# Varying a minibinder against a Streptomyces anti-sigma factor antagonist

The target is an anti-sigma factor antagonist from Streptomyces: MDLHRRIGVNQINVVRPEGELDLMTAPRFRDLLRRGHGRATGPPRVIVDLGAVTFMDCSALRELCAAQNWAVEQGGWLRVVHAQRGITTLLRATRLTSRFPRYASVRDARCDQMANCSP

The starting design is a 91-residue minibinder: PSPAEQGLAAAFGFGGDAERLEAKIKASGSPELMKKVRELYKIVTHFFIHMQEKAENPETTDEQLIALEEDYTREIEALIGTIERELAALA

Co-folded model of the target and the binder:
Amino acid sequence: MDLHRRIGVNQINVVRPEGELDLMTAPRFRDLLRRGHGRATGPPRVIVDLGAVTFMDCSALRELCAAQNWAVEQGGWLRVVHAQRGITTLLRATRLTSRFPRYASVRDARCDQMANCSP
Amino acid sequence: PSPAEQGLAAAFGFGGDAERLEAKIKASGSPELMKKVRELYKIVTHFFIHMQEKAENPETTDEQLIALEEDYTREIEALIGTIERELAALA
């Protein structure tokens, strides 16, 4: 049992950006995607809740893809919660729906991780 | 390459030009040129969204899709050209 588990660090990090995700906000978005995991020792497990996002462009998609690559390389995952038609359309247009399957709520996104982790 | 990597590569075909210009303009320090690069990213994003929406409408003809693609391509190339000319003028 490693020490970081004993000090109660949350292994699922929920990130909720707000407003427009574009070239000017992409560095802040990148930092937000990585912020909570720095205190955990296990694989990164990130839920990105896009519910407060009003616009998302290809520069923000680039950051999302990079964050998922990083999480997967560490044996973790990144899941995305969204309901806006514009975000759904953008993911289809860029052929990313397989990579970012839609979760309707944070609870739904957590449940997949809990089902995989509960033996 | 995975379907997700193929989709991202297609999206960044025009976005690759934007990334190349972003790097050059970051080095230049021009806030006006950075605004233009931000506009370029927005137009590229609108291009993909509008093309997808039109393609999903069963009433859209192939001719309409081609025309829309040509209109966006012309606008994107014009903005890239403007950015490159203004960047060269700063040298």
């Amino acid at each position: 049992m490693d020490l970081h588990r004993r000090i109660g660090v949350n292994q699922i990090n929920v990130v909720r950006p707000e407003g427009e995700l574009d070239l000017m906000t992409a560095p802040r978005f990148r930092d937000l995607l990585r912020r909570g995991h720095g205190r955990a020792t296990g694989p990164p497990r990130v839920i990105v809740d896009l519910g407060a996002v009003t616009f998302m462009d290809c520069s923000a998609l680039r950051e999302l893809c990079a964050a998922q690559n990083w999480a997967v390389e560490q044996g973790g995952w990144l899941r995305v919660v969204h309901a806006q038609r514009g975000i759904t359309t953008l993911l289809r247009a860029t052929r990313l729906t397989s990579r970012f399957p839609r979760y309707a709520s944070v609870r739904d996104a957590r449940c997949d991780q809990m089902a995989n982790c509960s033996p | 390459p995975s379907p997700a990597e193929q989709g991202l590569a297609a999206a960044f075909g025009f976005g690759g030009d934007a990334e190349r210009l972003e790097a050059k303009i970051k080095a230049s320090g021009s806030p006006e040129l950075m605004k233009k690069v931000r506009e370029l990213y927005k137009i590229v994003t609108h291009f993909f969204i509008h093309m997808q929406e039109k393609a999903e409408n069963p009433e859209t003809t192939d001719e309409q899709l081609i025309a829309l693609e040509e209109d966006y391509t012309r606008e994107i190339e014009a903005l890239i050209g403007t950015i490159e000319r203004e960047l060269a003028a700063l040298a």

The binder lays its first two helices across a site made of target helices and loops. At one end, the target's hydrophobic Leu23 and Met24 sit beside acidic Glu20 and Asp22. Its Phe55, Asp57, Cys58, Ser59 and Arg62 form the middle, and the stretch from Thr89 to Arg95 forms the other end.

All structures and binding effects described here are computed, not measured. Each variant carries one mutation in the binder and is compared with the baseline, the best design so far.

## Thr45 to Phe

Thr45 to Phe seems to hurt predicted binding badly. In helix 2, the threonine rests against target Asp57 and hydrogen-bonds to the backbone of target Cys58. The phenylalanine variant cannot be placed reliably, so its contacts are unknown, but a large ring probably lacks room so close to the target's backbone. The starting design remains the baseline.

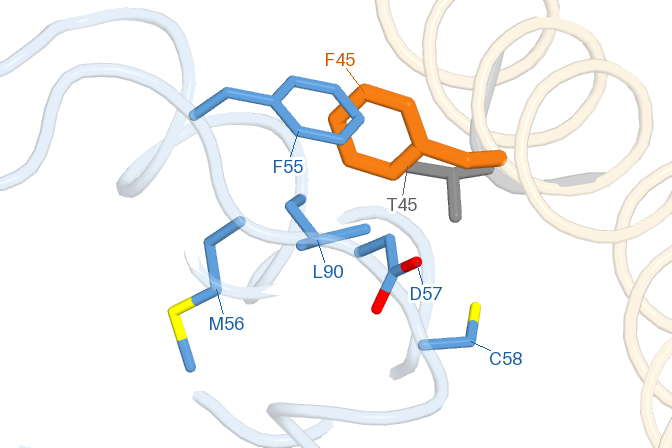
Thr45 to Phe, overlaid on the earlier design's pose, with the old side chain gray, the new one orange, and target Phe55, Met56, Asp57, Cys58 and Leu90 blue. Each close-up shows one of several predicted models, with close polar atoms joined by dashes; some don't hold up in repeat predictions, and the text doesn't count them.

## Tyr41 to Glu

With Tyr41 to Glu, predicted affinity goes down. This helix 2 tyrosine lies against target Leu23 and Ser59 and hydrogen-bonds to target Arg62. Glutamate might seem a natural partner for arginine, but it cannot supply the ring's broad surface. That explanation is tentative, since the variant's position on the target is uncertain. Tyr41 stays.

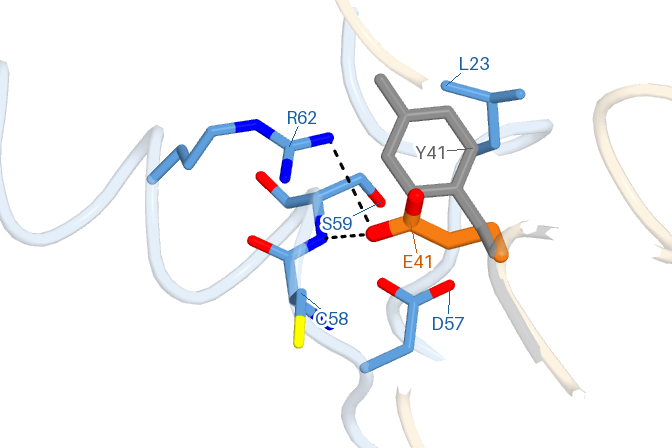
Tyr41 to Glu, with target Leu23, Asp57, Cys58, Ser59 and Arg62.

## Tyr41 to Met

Scoring Tyr41 to Met suggests poorer predicted binding. Methionine reaches target Cys58 but gives up the tyrosine's contacts with Leu23, Ser59 and Arg62, and binder Glu19 loses its salt bridge to that arginine. Hydrophobicity alone apparently cannot replace a rigid ring with a polar tip, and the mutation is dropped.

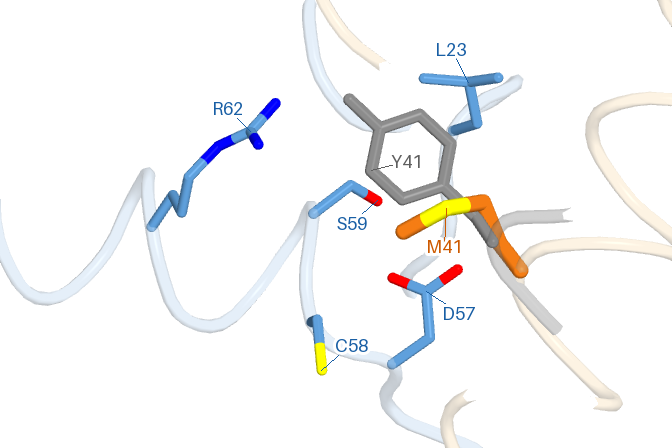
Tyr41 to Met, near target Leu23, Cys58, Ser59 and Arg62.

## His46 to Lys

His46 to Lys seems not to matter for predicted binding. The histidine, on helix 2, only grazes target Phe55, and lysine finds no lasting partner. Little is lost or gained at the interface, and the baseline keeps His46.

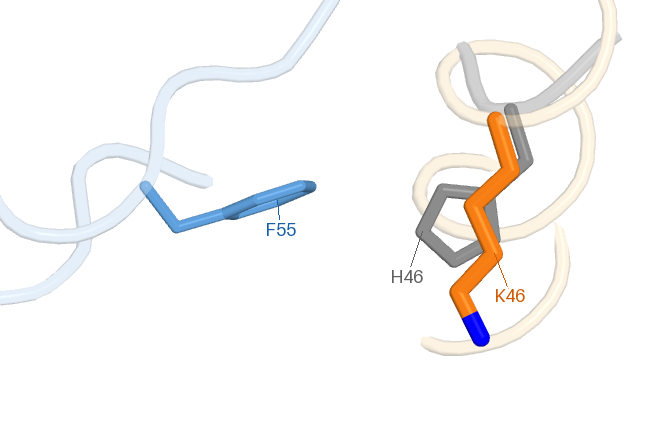
His46 to Lys, with target Phe55.

## Gln52 to Arg

Gln52 to Arg is flagged for lower predicted affinity. Farther along helix 2, the glutamine fits against target Thr89, Arg92 and Ala93 and hydrogen-bonds to target Arg95. No dependable arrangement emerges for the variant, although a longer, positive side chain would plausibly be unwelcome beside two target arginines. Gln52 is retained.

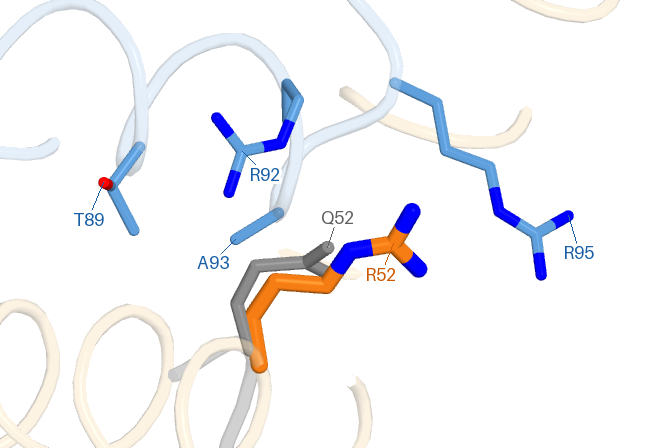
Gln52 to Arg, with target Thr89, Arg92, Ala93 and Arg95.

## Arg38 to Ser

Scoring Arg38 to Ser suggests far better predicted binding. The helix 2 arginine forms salt bridges with target Glu20 and Asp22 and lies against Asp22, Leu23 and Met24. Serine keeps only the Leu23 and Met24 contacts, while binder Lys42, one turn away, now meets target Asp22 and forms a salt bridge with it.

One reading is that a small residue fits this spot more comfortably and leaves the acidic patch to the lysine. A salt bridge is not necessarily worth preserving when a neighbour can take over. Ser38 enters the baseline.

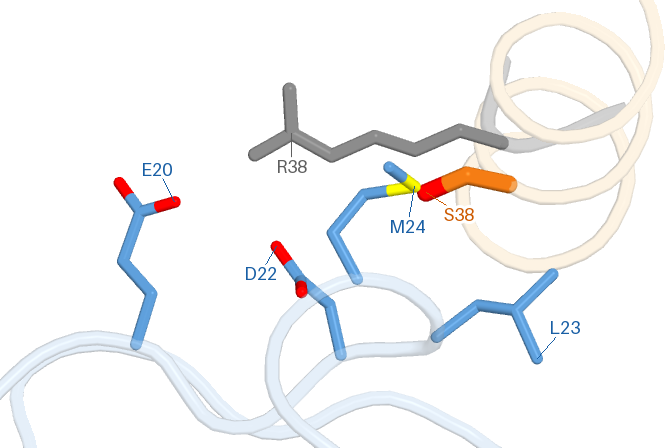
Arg38 to Ser, beside target Glu20, Asp22, Leu23 and Met24.

## Thr45 to Tyr

Thr45 to Tyr appears to do severe harm to predicted binding. The ring touches target Phe55, Asp57 and Leu90, but the hydrogen bond to the target's Cys58 backbone disappears. As with phenylalanine, bulk is the likely problem: a side chain can touch more residues while keeping its helix from seating well. Thr45 stays.

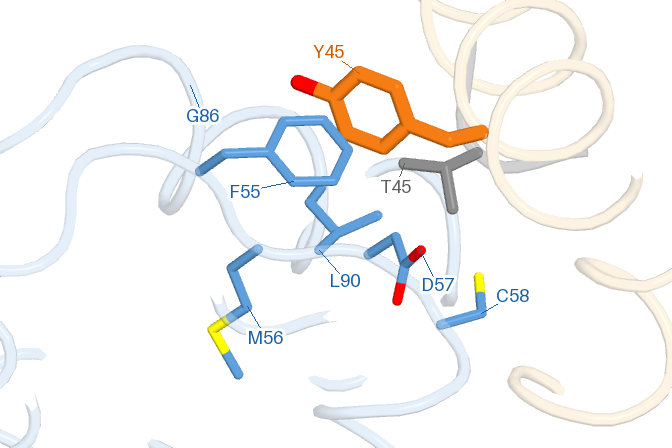
Thr45 to Tyr, among target Phe55, Asp57, Cys58, Gly86 and Leu90.

## Thr45 to Asn

For Thr45 to Asn, predicted affinity is essentially flat. Asparagine still rests on target Asp57 but lacks the hydrogen bond to Cys58, and binder Tyr41 loses touch with target Ser59. Because that bond can go at little cost, size becomes the more convincing explanation for the two aromatic results. The baseline is unchanged.

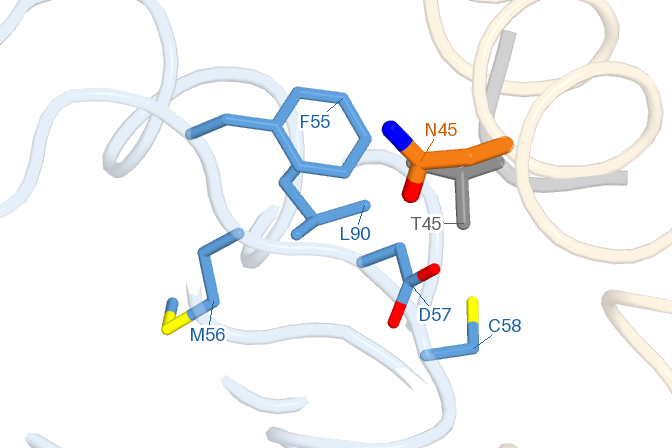
Thr45 to Asn, with target Phe55, Asp57, Cys58 and Leu90.

## Ile25 to Val

Scoring Ile25 to Val points to better predicted binding. Neither side chain at this helix 1 position makes sustained contact with the target. Elsewhere, binder Phe12 gains contact with target Cys58 and binder Glu53 with target Thr89, while binder Tyr41 parts from target Ser59. Removing a carbon may adjust how the helices settle together, but the contacts do not clearly explain the gain. Val25 joins Ser38 in the baseline.

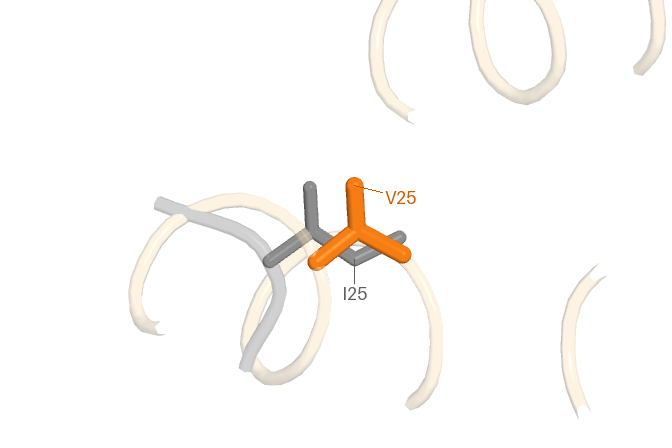
Ile25 to Val, with no target residue near enough to draw.

## Gln52 to Asp

Gln52 to Asp seems to weaken predicted binding. Aspartate forms a salt bridge with target Arg92 and still touches Ala93, but loses the glutamine's packing against Thr89 and Arg92. The binder's Phe12, Thr45 and Glu53 also lose contact with the target's Arg62, Leu90 and Thr89, respectively.

The new charge pair evidently does not make up for these losses. Together with the arginine result, this suggests that glutamine's length and neutral amide suit the position, and it stays.

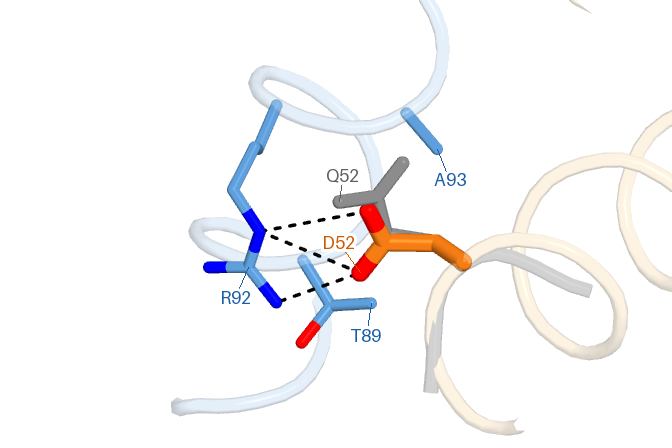
Gln52 to Asp, facing target Thr89, Arg92 and Ala93.

## Lys35 to Arg

Lys35 to Arg registers about the same predicted affinity. Both side chains extend from helix 2 to lie against target Met24. Both are also long and positive, so the target presumably meets much the same surface. The baseline keeps Lys35.

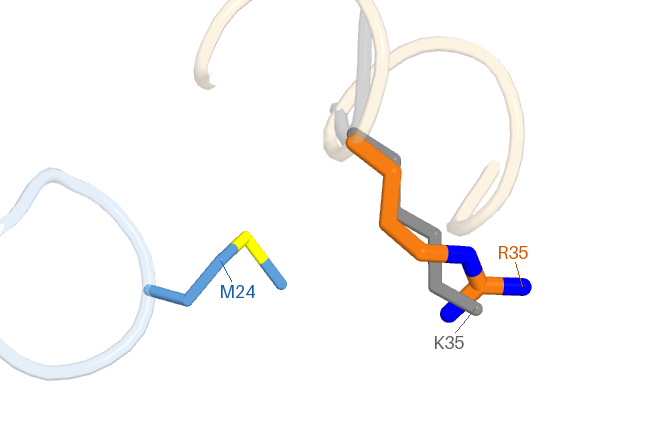
Lys35 to Arg, next to target Met24.

## Thr45 to Gly

Scoring Thr45 to Gly indicates poorer predicted binding. In the current baseline, threonine contacts target Asp57 and Leu90 and hydrogen-bonds to the Cys58 backbone. Glycine merely brushes Cys58 and Leu90, and new contacts from binder Phe48 to target Cys58 and Thr94 do not compensate.

The position appears to need some side chain to fill it, and glycine may also loosen the helix. The mutation is set aside.

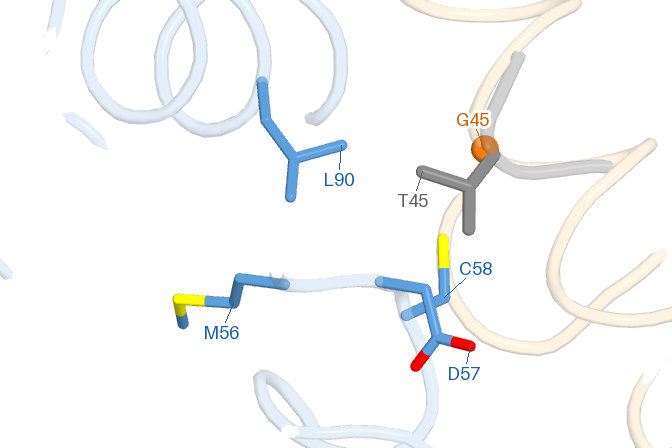
Thr45 to Gly, with target Met56, Asp57, Cys58 and Leu90.

## Gly15 to Leu

Gly15 to Leu seems to help predicted binding greatly. The helix 1 glycine has no consistent contact with the target, whereas leucine reaches target Cys58. Binder Tyr41 gains contacts with target Cys58 and Ser59, and binder Phe12 trades target Cys58 and Arg62 for Thr94. Binder Glu53 no longer touches target Thr89.

Leucine probably fills an empty space beside the fairly nonpolar cysteine, and it also favors a helix more than glycine does. Leu15 is carried forward with Val25 and Ser38.

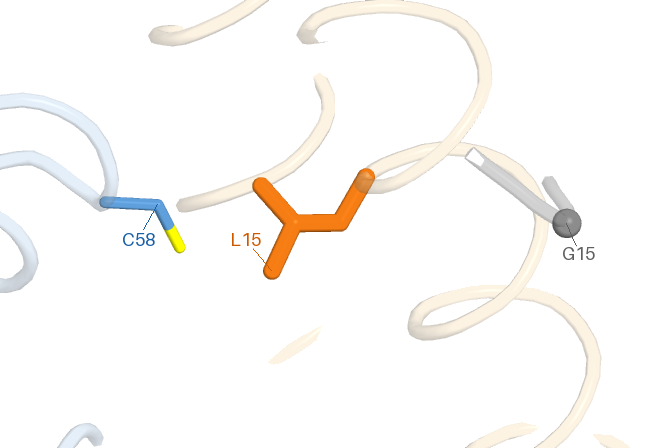
Gly15 to Leu beside target Cys58, with the old binder overlaid on the new pose.

## Phe12 to Gln

With Phe12 to Gln, predicted affinity stays roughly level. The helix 1 phenylalanine now lies against target Thr94 and Arg95, and glutamine holds on to neither. Those contacts seem dispensable, at least with Leu15 present, which shows that an aromatic residue at an interface need not be an anchor. Phe12 remains in the baseline.

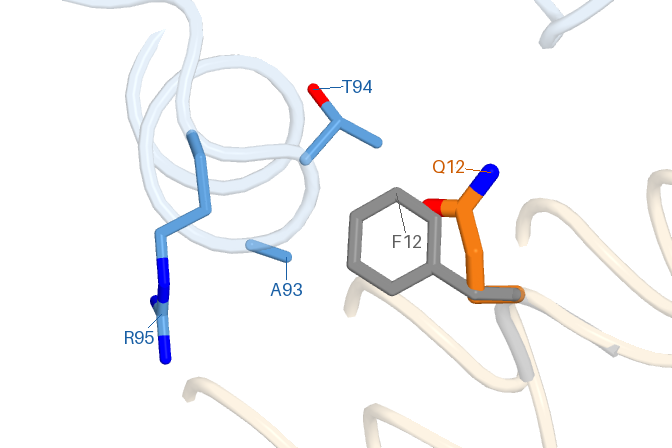
Phe12 to Gln, with target Ala93, Thr94 and Arg95.

## Phe48 to Asn

Scoring Phe48 to Asn suggests weaker predicted binding. From helix 2, the ring covers target Cys58, Leu90, Ala93 and Thr94. Asparagine scarcely reaches Ala93, and binder Thr45 loses its contact with target Phe55. A short polar side chain likely leaves this largely hydrophobic patch poorly covered. Phe48 is kept.

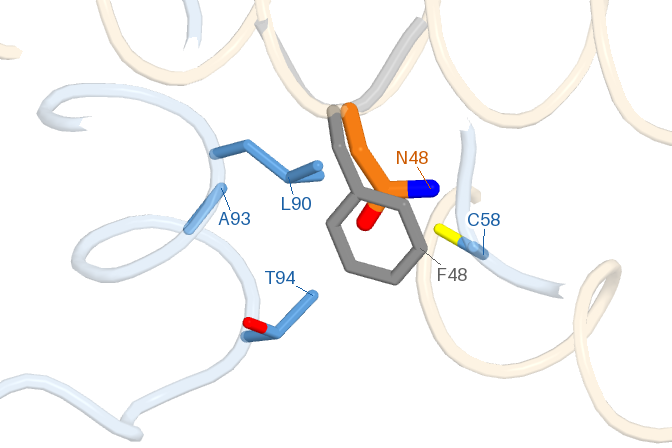
Phe48 to Asn, opposite target Cys58, Leu90, Ala93 and Thr94.

## Glu22 to Asn

Glu22 to Asn appears to make little difference to predicted binding. The binder's glutamate, in helix 1, touches target Leu23 and forms a salt bridge with target Arg62. Asparagine preserves only the Leu23 contact. The bridge may be worth little because water competes for both charges. The baseline stands.

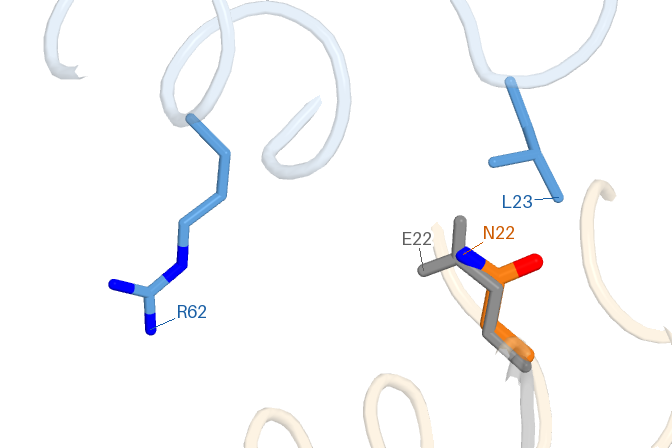
Glu22 to Asn, with target Leu23 and Arg62.

## Glu22 to Arg

Glu22 to Arg also comes out about flat in predicted affinity. Arginine lies against target Leu23 and Arg62, replacing the salt bridge with two positive charges close together. Added packing may offset some repulsion, but the simpler inference is that charge matters little here, since negative, neutral and positive residues fare alike. Glu22 stays.

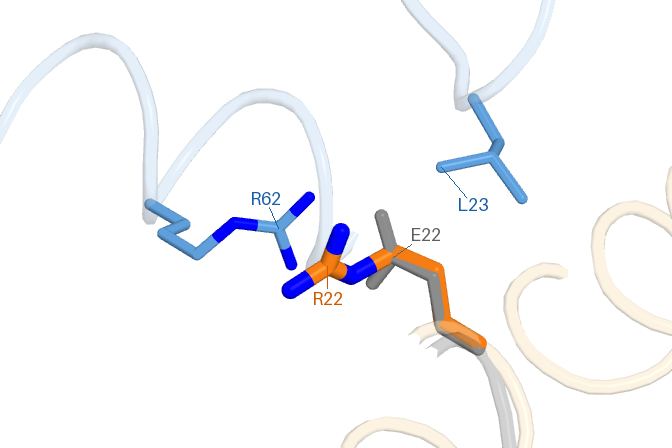
Glu22 to Arg, alongside target Leu23 and Arg62.

## Gly15 to Leu, Ile25 to Val and Arg38 to Ser together

The best design carries these three mutations: PSPAEQGLAAAFGFLGDAERLEAKVKASGSPELMKKVSELYKIVTHFFIHMQEKAENPETTDEQLIALEEDYTREIEALIGTIERELAALA

Its predicted binding is far better than that of the starting design, and its interface is modelled with confidence.

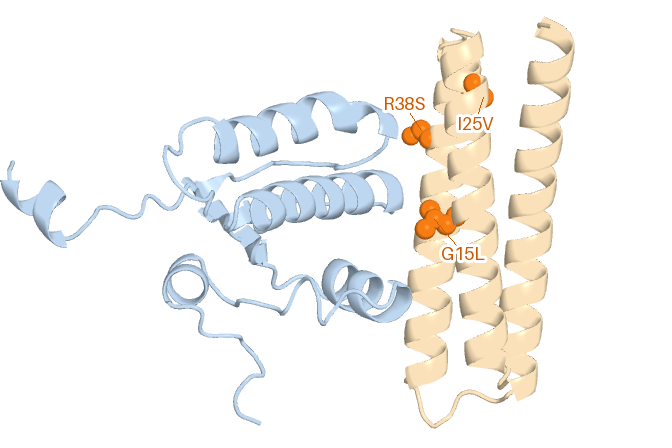
The whole final complex, with the target pale blue, the binder pale orange, and the binder's Leu15, Val25 and Ser38 side chains as orange spheres.

## What this target wants from a binder

The predictions favor close, mostly hydrophobic packing around target Cys58. The binder supplies it with leucine at 15, phenylalanine at 48, which extends over target Leu90, Ala93 and Thr94, and tyrosine at 41, which also touches target Leu23 and hydrogen-bonds to Arg62. Between the two rings, binder position 45 suits a compact residue such as threonine or asparagine.

At the ends of the site, the predictions favor serine over arginine at binder position 38, leaving Lys42 to pair with target Glu20 and Asp22, and neutral glutamine at binder position 52. Away from the interface, they prefer valine to isoleucine at binder position 25, for reasons that remain unclear.

The binder mutations expected to weaken binding, and so to avoid, are aromatics or glycine at 45, glutamate or methionine at 41, asparagine at 48, and arginine or aspartate at 52. Positions 12, 22, 35 and 46 tolerate the replacements tried. Overall, the predictions reward side chains that fit the available space more consistently than they reward salt bridges.